# A nanobody against a cupin domain

The target is a cupin domain-containing protein from Pseudomonadota. The site combines strand residues, including E24, I26, L28, S33, I34 and H91, with loop residues such as E12, H37 and H39.

Target sequence: MSTQAGTILNGEGEVFANSHGSVERIVLHAGGSIARHNHPGQDVIVTVLSGGLDVVLDDGEKHPLYAGDTLAFNGRHYFAADATADTVAIHTTIRE

Starting nanobody: QVQLQESGGGLVQAGGSLRLSCAASGSTLVIRYMGWYRQAPGKEREQVAGIDSDGSTEYADSVKGRFTISRDNDTVYLQMNSLKPEDTAVYYCAALFGFADSPDIQIEYWGQGTQVTVSS

Co-folded model of the target and the binder:
């Protein structure tokens, strides 16, 4: 029928991307991890919807996240995370 | 759920060959990299070989000329020729998954490992 203004994403994938940033829905099985990377020129926000993430910034600064937690940091810093359970997280970048 | 299913390990005499395979399933993301790692008792896990999405390969110096990595869609293979007792280890498959429009984000999964034992 008609094209809708909104779109629901209930699985893993890109939620939104434009010239100002992007949003990804990350789905991890326990034992999965987000590999070490950074996002120069951007701010980063990670929100855990369910499960948990053991986050490490710059190979040393630890941030254990649980459902409902949000971690925000400048994208110049390196980010890595291990899923401590089956986890769903939202990863957002915003260009400075 | 993402799964990496390894097969092909076993016992072989020195000089022999084995072919490992690892099939990835359960993700809608793009596989950016697949690789093989190994860990012998009392040693740290080390990379053996890897292949990225454009087909570029890399090898540990200790296996160059003897091992060949190849990939067919979501399955990676390691052909191991001229095996030596020092190749004895648990071999792990690993894969990096990524978003097409956000290539900096990579999600890593590991297989359960398959034992390779090379007897003299």
């Amino acid at each position: 029928m008609s094209t809708q203004a909104g779109t629901i994403l209930n699985g893993e994938g890109e939620v939104f991307a434009n010239s100002h940033g992007s949003v990804e829905r990350i789905v991890l099985h326990a034992g999965g991890s987000i590999a070490r990377h950074n996002h120069p020129g951007q701010d980063v926000i990670v929100t855990v919807l369910s499960g948990g993430l053991d986050v490490v910034l710059d190979d040393g600064e630890k941030h254990p996240l649980y459902a409902g937690d949000t971690l925000a940091f400048n994208g110049r810093h390196y980010f890595a995370a291990d899923a401590t359970a089956d986890t769903v997280a939202i990863h957002t970048t915003i260009r400075e | 759920q993402v799964q990496l299913q390894e097969s092909g390990g076993g016992l072989v005499q020195a000089g022999g060959s084995l072919r490992l395979s690892c099939a990835a399933s359960g993700s809608t993301l793009v596989i950016r990299y697949m690789g093989w790692y190994r860990q012998a008792p009392g040693k740290e896990r080390e990379q053996v070989a890897g292949i990225d999405s454009d087909g570029s390969t890399e090898y540990a110096d200790s296996v160059k000329g003897r091992f060949t990595i190849s990939r067919d869609n979501d399955t990676v293979y390691l052909q191991m020729n001229s095996l030596k007792p020092e190749d004895t280890a648990v071999y792990y498959c690993a894969a990096l998954f990524g978003f097409a429009d956000s290539p900096d984000i990579q999600i890593e999964y590991w297989g359960q490992g398959t034992q390779v034992t090379v007897s003299s």

Numbering is sequential along each chain, with no antibody scheme applied. All structures are predictions, and the outcomes are computed from them, with nothing measured. Each trial mutates the parent, the best nanobody so far.

## CDR3 and CDR1 across the site

In the starting design, binder T28 hydrogen-bonds to target E12, F99 rests on target G13, E24 and I26, D104 grazes the target's H37 loop, and I105 meets target E24, H39 and H91. What does T28L+F99E+D104N+I105S do? It ranks far worse, with no reliable pose. Losing two hydrophobic side chains and placing an acid near target E24 are plausible causes.

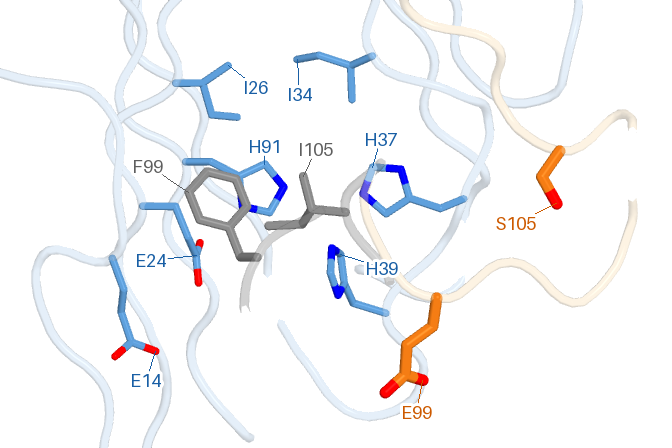
F99E and I105S, laid onto the parent's pose near target E24, I26 and H91, with old side chains gray, new ones orange and target residues blue. In every panel, a dashed line is a polar contact in that particular model; only those that persist from model to model count as bonds in the text.

How does L96N+I107R fare, when L96 only brushes target A35 and I107 lies against target I26 and L28? It scores far below the parent and finds no convincing placement. Arginine's charge probably suits that nonpolar patch poorly.

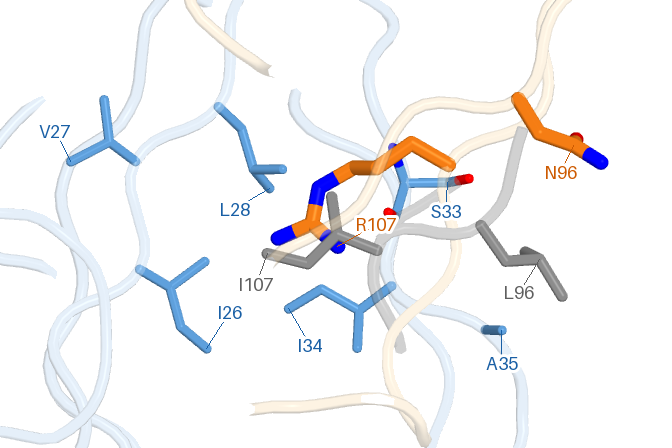
I107R and L96N near target I26, L28, I34 and A35.

T28A+I105R+I107S+E108S changes the threonine bonded to target E12, both isoleucines, and E108, whose backbone pairs with that of target S33. Where does it rank? Far worse, and its pose is uncertain. Making both isoleucines polar likely removes much of the hydrophobic contact.

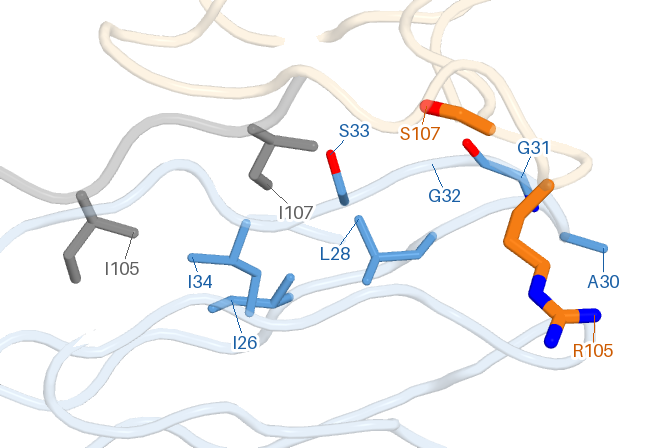
I105R and I107S, laid onto the parent's pose near target I26, L28 and I34.

Binder D101 sits against the like charge of target E14, while Y109 touches target L28, H29 and G32 and bonds to the H29 backbone. What follows from D101V+Y109K? The variant falls far below the parent. With no dependable pose, neither mutation can be singled out.

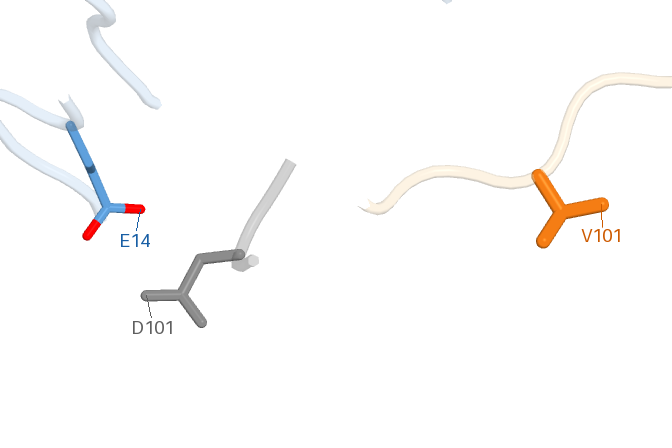
D101V, laid onto the parent's pose beside target E14.

What about D101L+S102N+I105V+I107D, which alters the acid beside target E14, the serine bonded to target E24, and both packing isoleucines? It ranks far worse, without a settled pose. An aspartate facing target I26 and L28 is one likely burden.

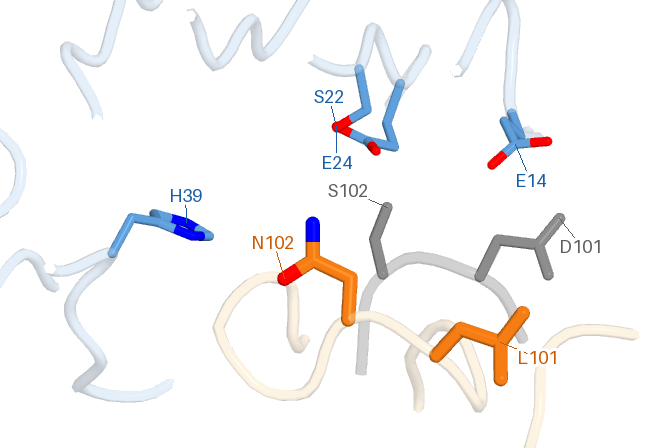
D101L and S102N, laid onto the parent's pose near target E14, S22 and E24.

## The S33 strand and its surroundings

Binder E108 holds target S33 through the backbone. What happens when E108D shortens its side chain? The design scores far below the parent and loses its reliable pose. The contacts do not explain this, though aspartate's low preference for strand geometry might.

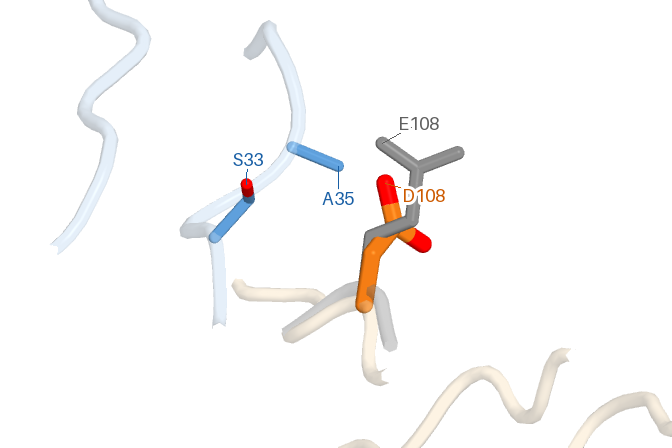
E108D beside target S33 and A35.

How does S27K+I105T compare, given that S27 bonds to target E12 and I105 lies among target E24, H39 and H91? It ranks far worse, and no trustworthy complex emerges. Threonine may be too small and polar here, but S27K could also contribute.

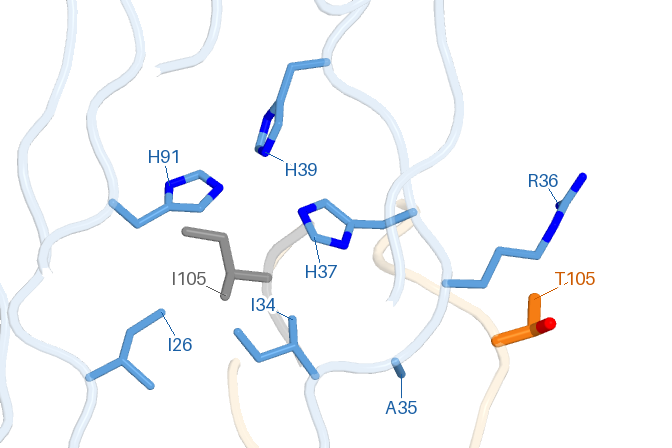
I105T, laid onto the parent's pose near target H37, H39 and H91.

I107L+E108L replaces the isoleucine on target I26 and L28 and the glutamate paired with target S33. What is the result? This pair scores above the parent and takes its place. L107 keeps both partners and reaches target I34, while L108 preserves the backbone pairing. Binder Y109 shifts its hydrogen bond to the target's V27 backbone. Leucine's shape may fit the patch better, although the two mutations are not separated.

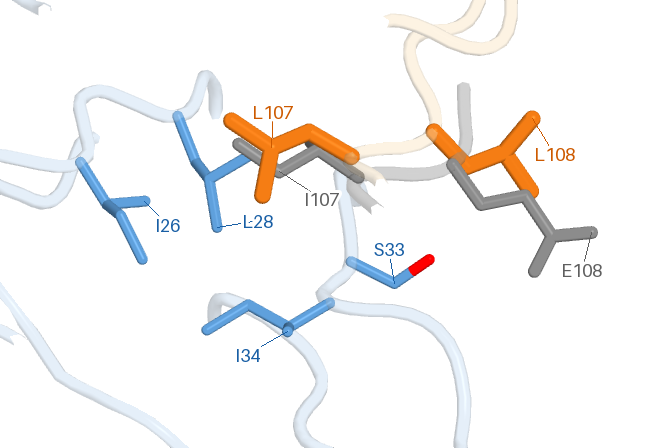
I107L and E108L near target I26, L28, S33 and I34.

Y109 now bonds to that V27 backbone and rests on target L28 and H29. What does Y109K do alone? It ranks higher and becomes the parent. K109 retains the V27 and L28 contacts and adds a salt bridge to target E12, even as CDR1 loses hydrogen bonds to that acid. Charge pairing probably explains the gain. The earlier failure of D101V+Y109K may therefore reflect the valine or the different parent.

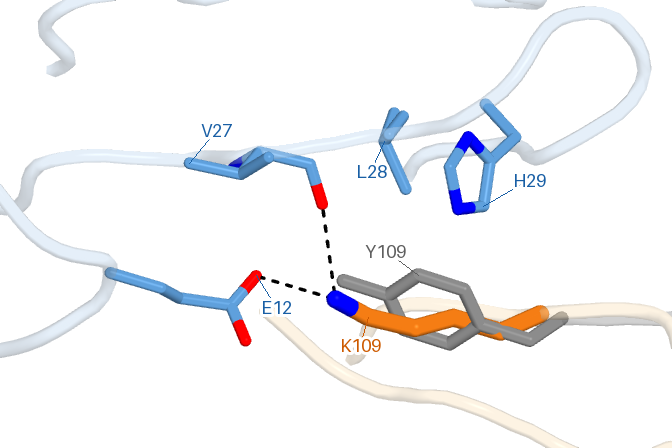
Y109K near target E12, V27, L28 and H29.

## The histidine cluster and the I26 patch

How does I105Y+L108N rank, with I105 set against target E24, H39 and H91 and L108 paired with target S33? Far worse, with no credible pose. Tyrosine may crowd the histidines, and asparagine, like aspartate, may disfavor the strand pairing.

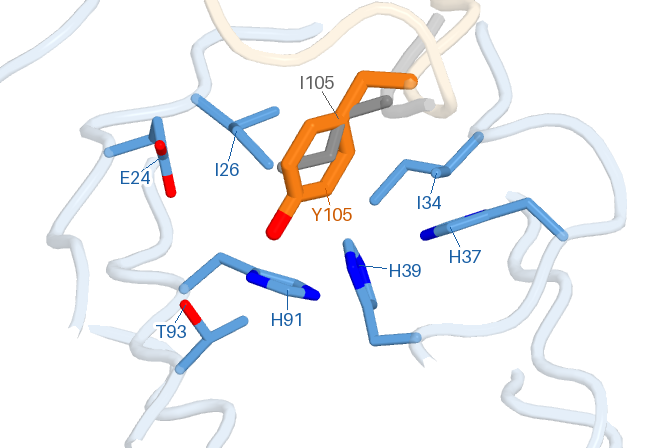
I105Y near target E24, H37, H39 and H91.

Binder L29 touches target E12, and L107 now lies on target I26 and I34. What comes of L29H+L107I? The score drops far below the parent's. H29 of the binder makes no lasting contact, I107 trades target I34 for L28, and K109 loses its packing on L28. Either mutation could be responsible.

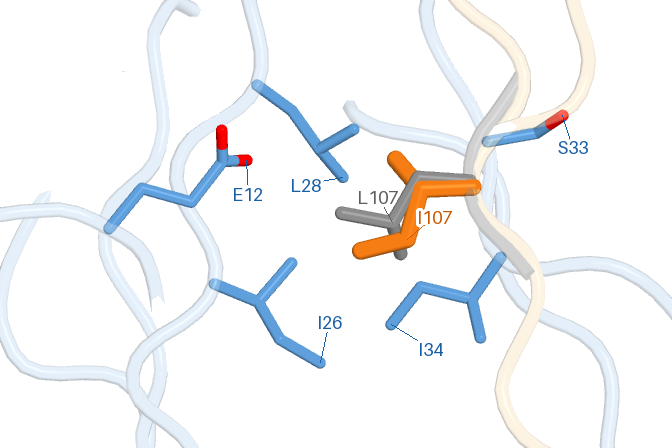
L107I near target I26, L28 and I34.

Binder D52 and G98 have no stable target contact, D101 remains near the like-charged target E14, and D104 skims target H37, N38 and H39. How does D52S+G98S+D101Y+D104S do? It ranks better and is carried forward. Y101 lies against E14 and S104 against H37, while S52 and S98 still make no steady contact. Relief of charge repulsion is a reasonable inference, but no mutation earns the credit alone.

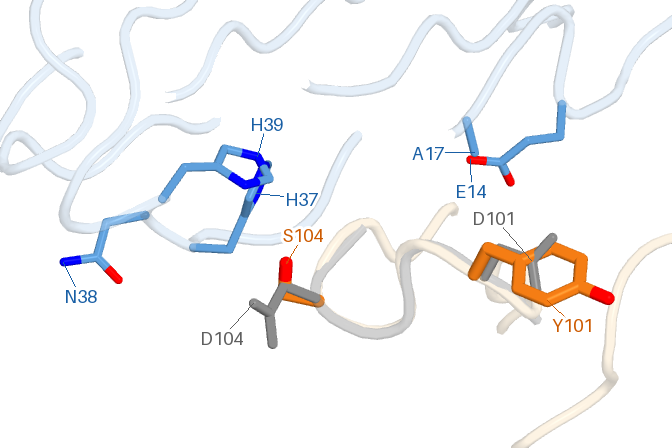
D104S and D101Y near target E14, H37, N38 and H39.

What does T28I+L107R bring, when T28 now hardly reaches target E12 and G13, and L107 covers target I26 and I34? It scores far below the parent, with no secure pose. As before, arginine seems mismatched to this hydrophobic surface.

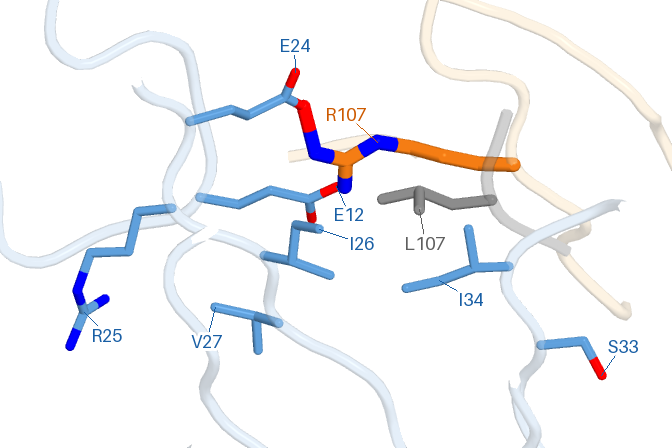
L107R near target E24, I26 and I34.

Y101 rests on target E14, and I105 on target E24, H37, H39 and H91. Where does Y101N+I105T land? It ranks far worse. N101 hydrogen-bonds to E14 and T105 to H37 and H39, but position 105 no longer packs against E24, H39 or H91. Binder S102 also loses its bonds to target E14 and S22. The new polar contacts apparently cannot repay those losses.

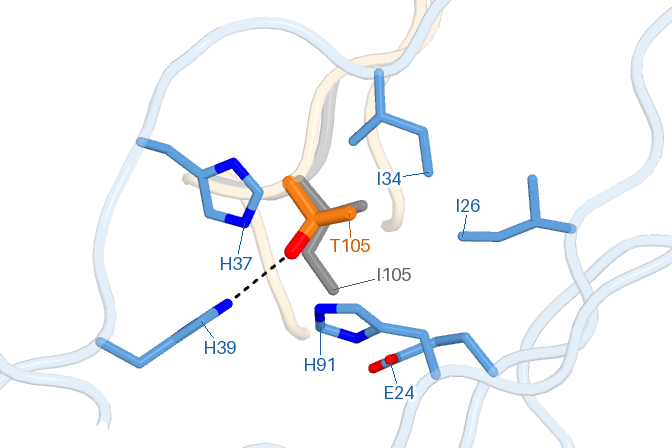
I105T near target E24, H37, H39 and H91.

## The end of CDR3 beside E12 and I34

M34A+L107I+L108K+K109Y changes binder M34, which has no steady contact, along with the residues on target I26 and I34, S33, and E12. How does it compare? It falls far below the parent. K108 keeps the backbone pairing, but I107 touches only I26, and Y109 cannot form the salt bridge. Losing the I34 and E12 contacts probably contributes.

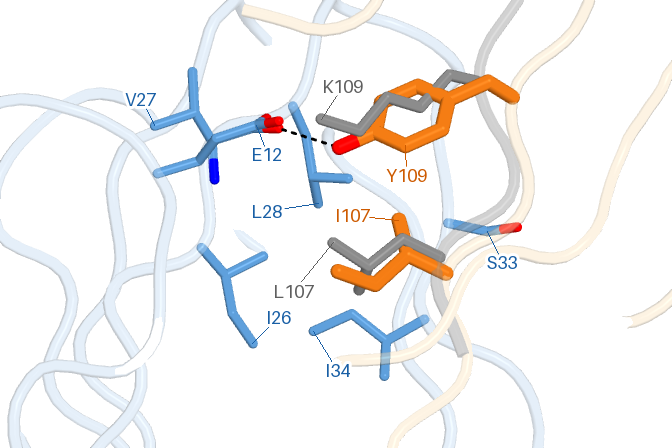
L107I and K109Y near target E12, I26, L28 and I34.

What if L107Y alone replaces the leucine on target I26 and I34? The variant ranks far worse. Y107 keeps both partners, adds target L28 and bonds to target E12, yet binder K109 stops packing on L28 and S104 on target H37. The bulky ring may displace its neighbors, so extra contacts need not mean a better fit.

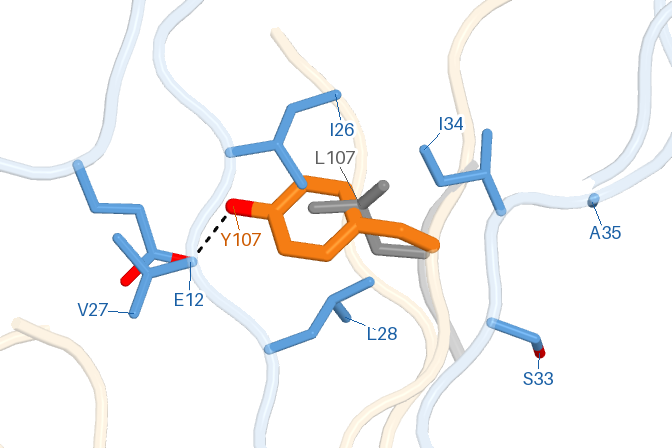
L107Y near target E12, I26, L28 and I34.

Binder S52 has no steady contact, S104 meets target H37, L107 covers target I26 and I34, and K109 pairs with target E12. What happens when S52D+S104D+L107I+K109Y restores their starting identities? The result scores far below the parent. D104 only grazes the histidine loop, I107 exchanges I34 for L28, and the salt bridge disappears. These losses likely matter together.

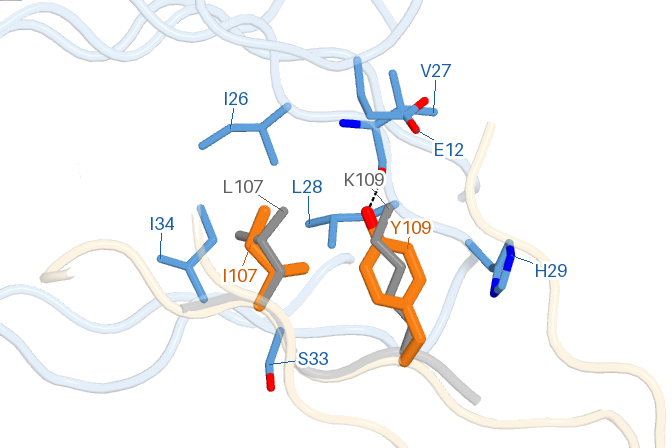
L107I and K109Y near target E12, V27, L28 and I34.

## What this target wants

The best design carries D52S+G98S+D101Y+D104S+I107L+E108L+Y109K. It ranks far better than the start, and its interface is predicted with confidence.

Final nanobody: QVQLQESGGGLVQAGGSLRLSCAASGSTLVIRYMGWYRQAPGKEREQVAGISSDGSTEYADSVKGRFTISRDNDTVYLQMNSLKPEDTAVYYCAALFSFAYSPSIQLLKWGQGTQVTVSS

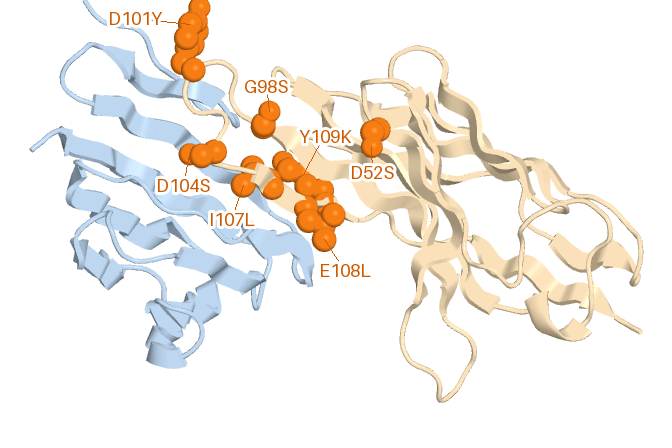
The final complex, with the target pale blue, the binder pale orange and side chains that differ from the start as orange spheres.

The predictions favor an interface carried by CDR3. Its hydrophobic core is F99 on target G13, E14, E24 and I26, I105 among target E24 and the histidines, and L107 on target I26 and I34. Binder Q106 and L108 pair with the backbones of target A35 and S33, so residues that tolerate strand geometry seem appropriate there.

Around that core, the models favor a lysine at 109 for target E12, a small hydrogen-bonding serine at 102 for target E14, S22 and E24, and, as part of a combined change, uncharged Y101 and S104.

The predictions argue against aspartate at 108 and tyrosine at 107, each of which ranks far worse on its own. On evidence from combined mutations, they also disfavor charged or polar residues at 107, a return to isoleucine there, and replacing I105.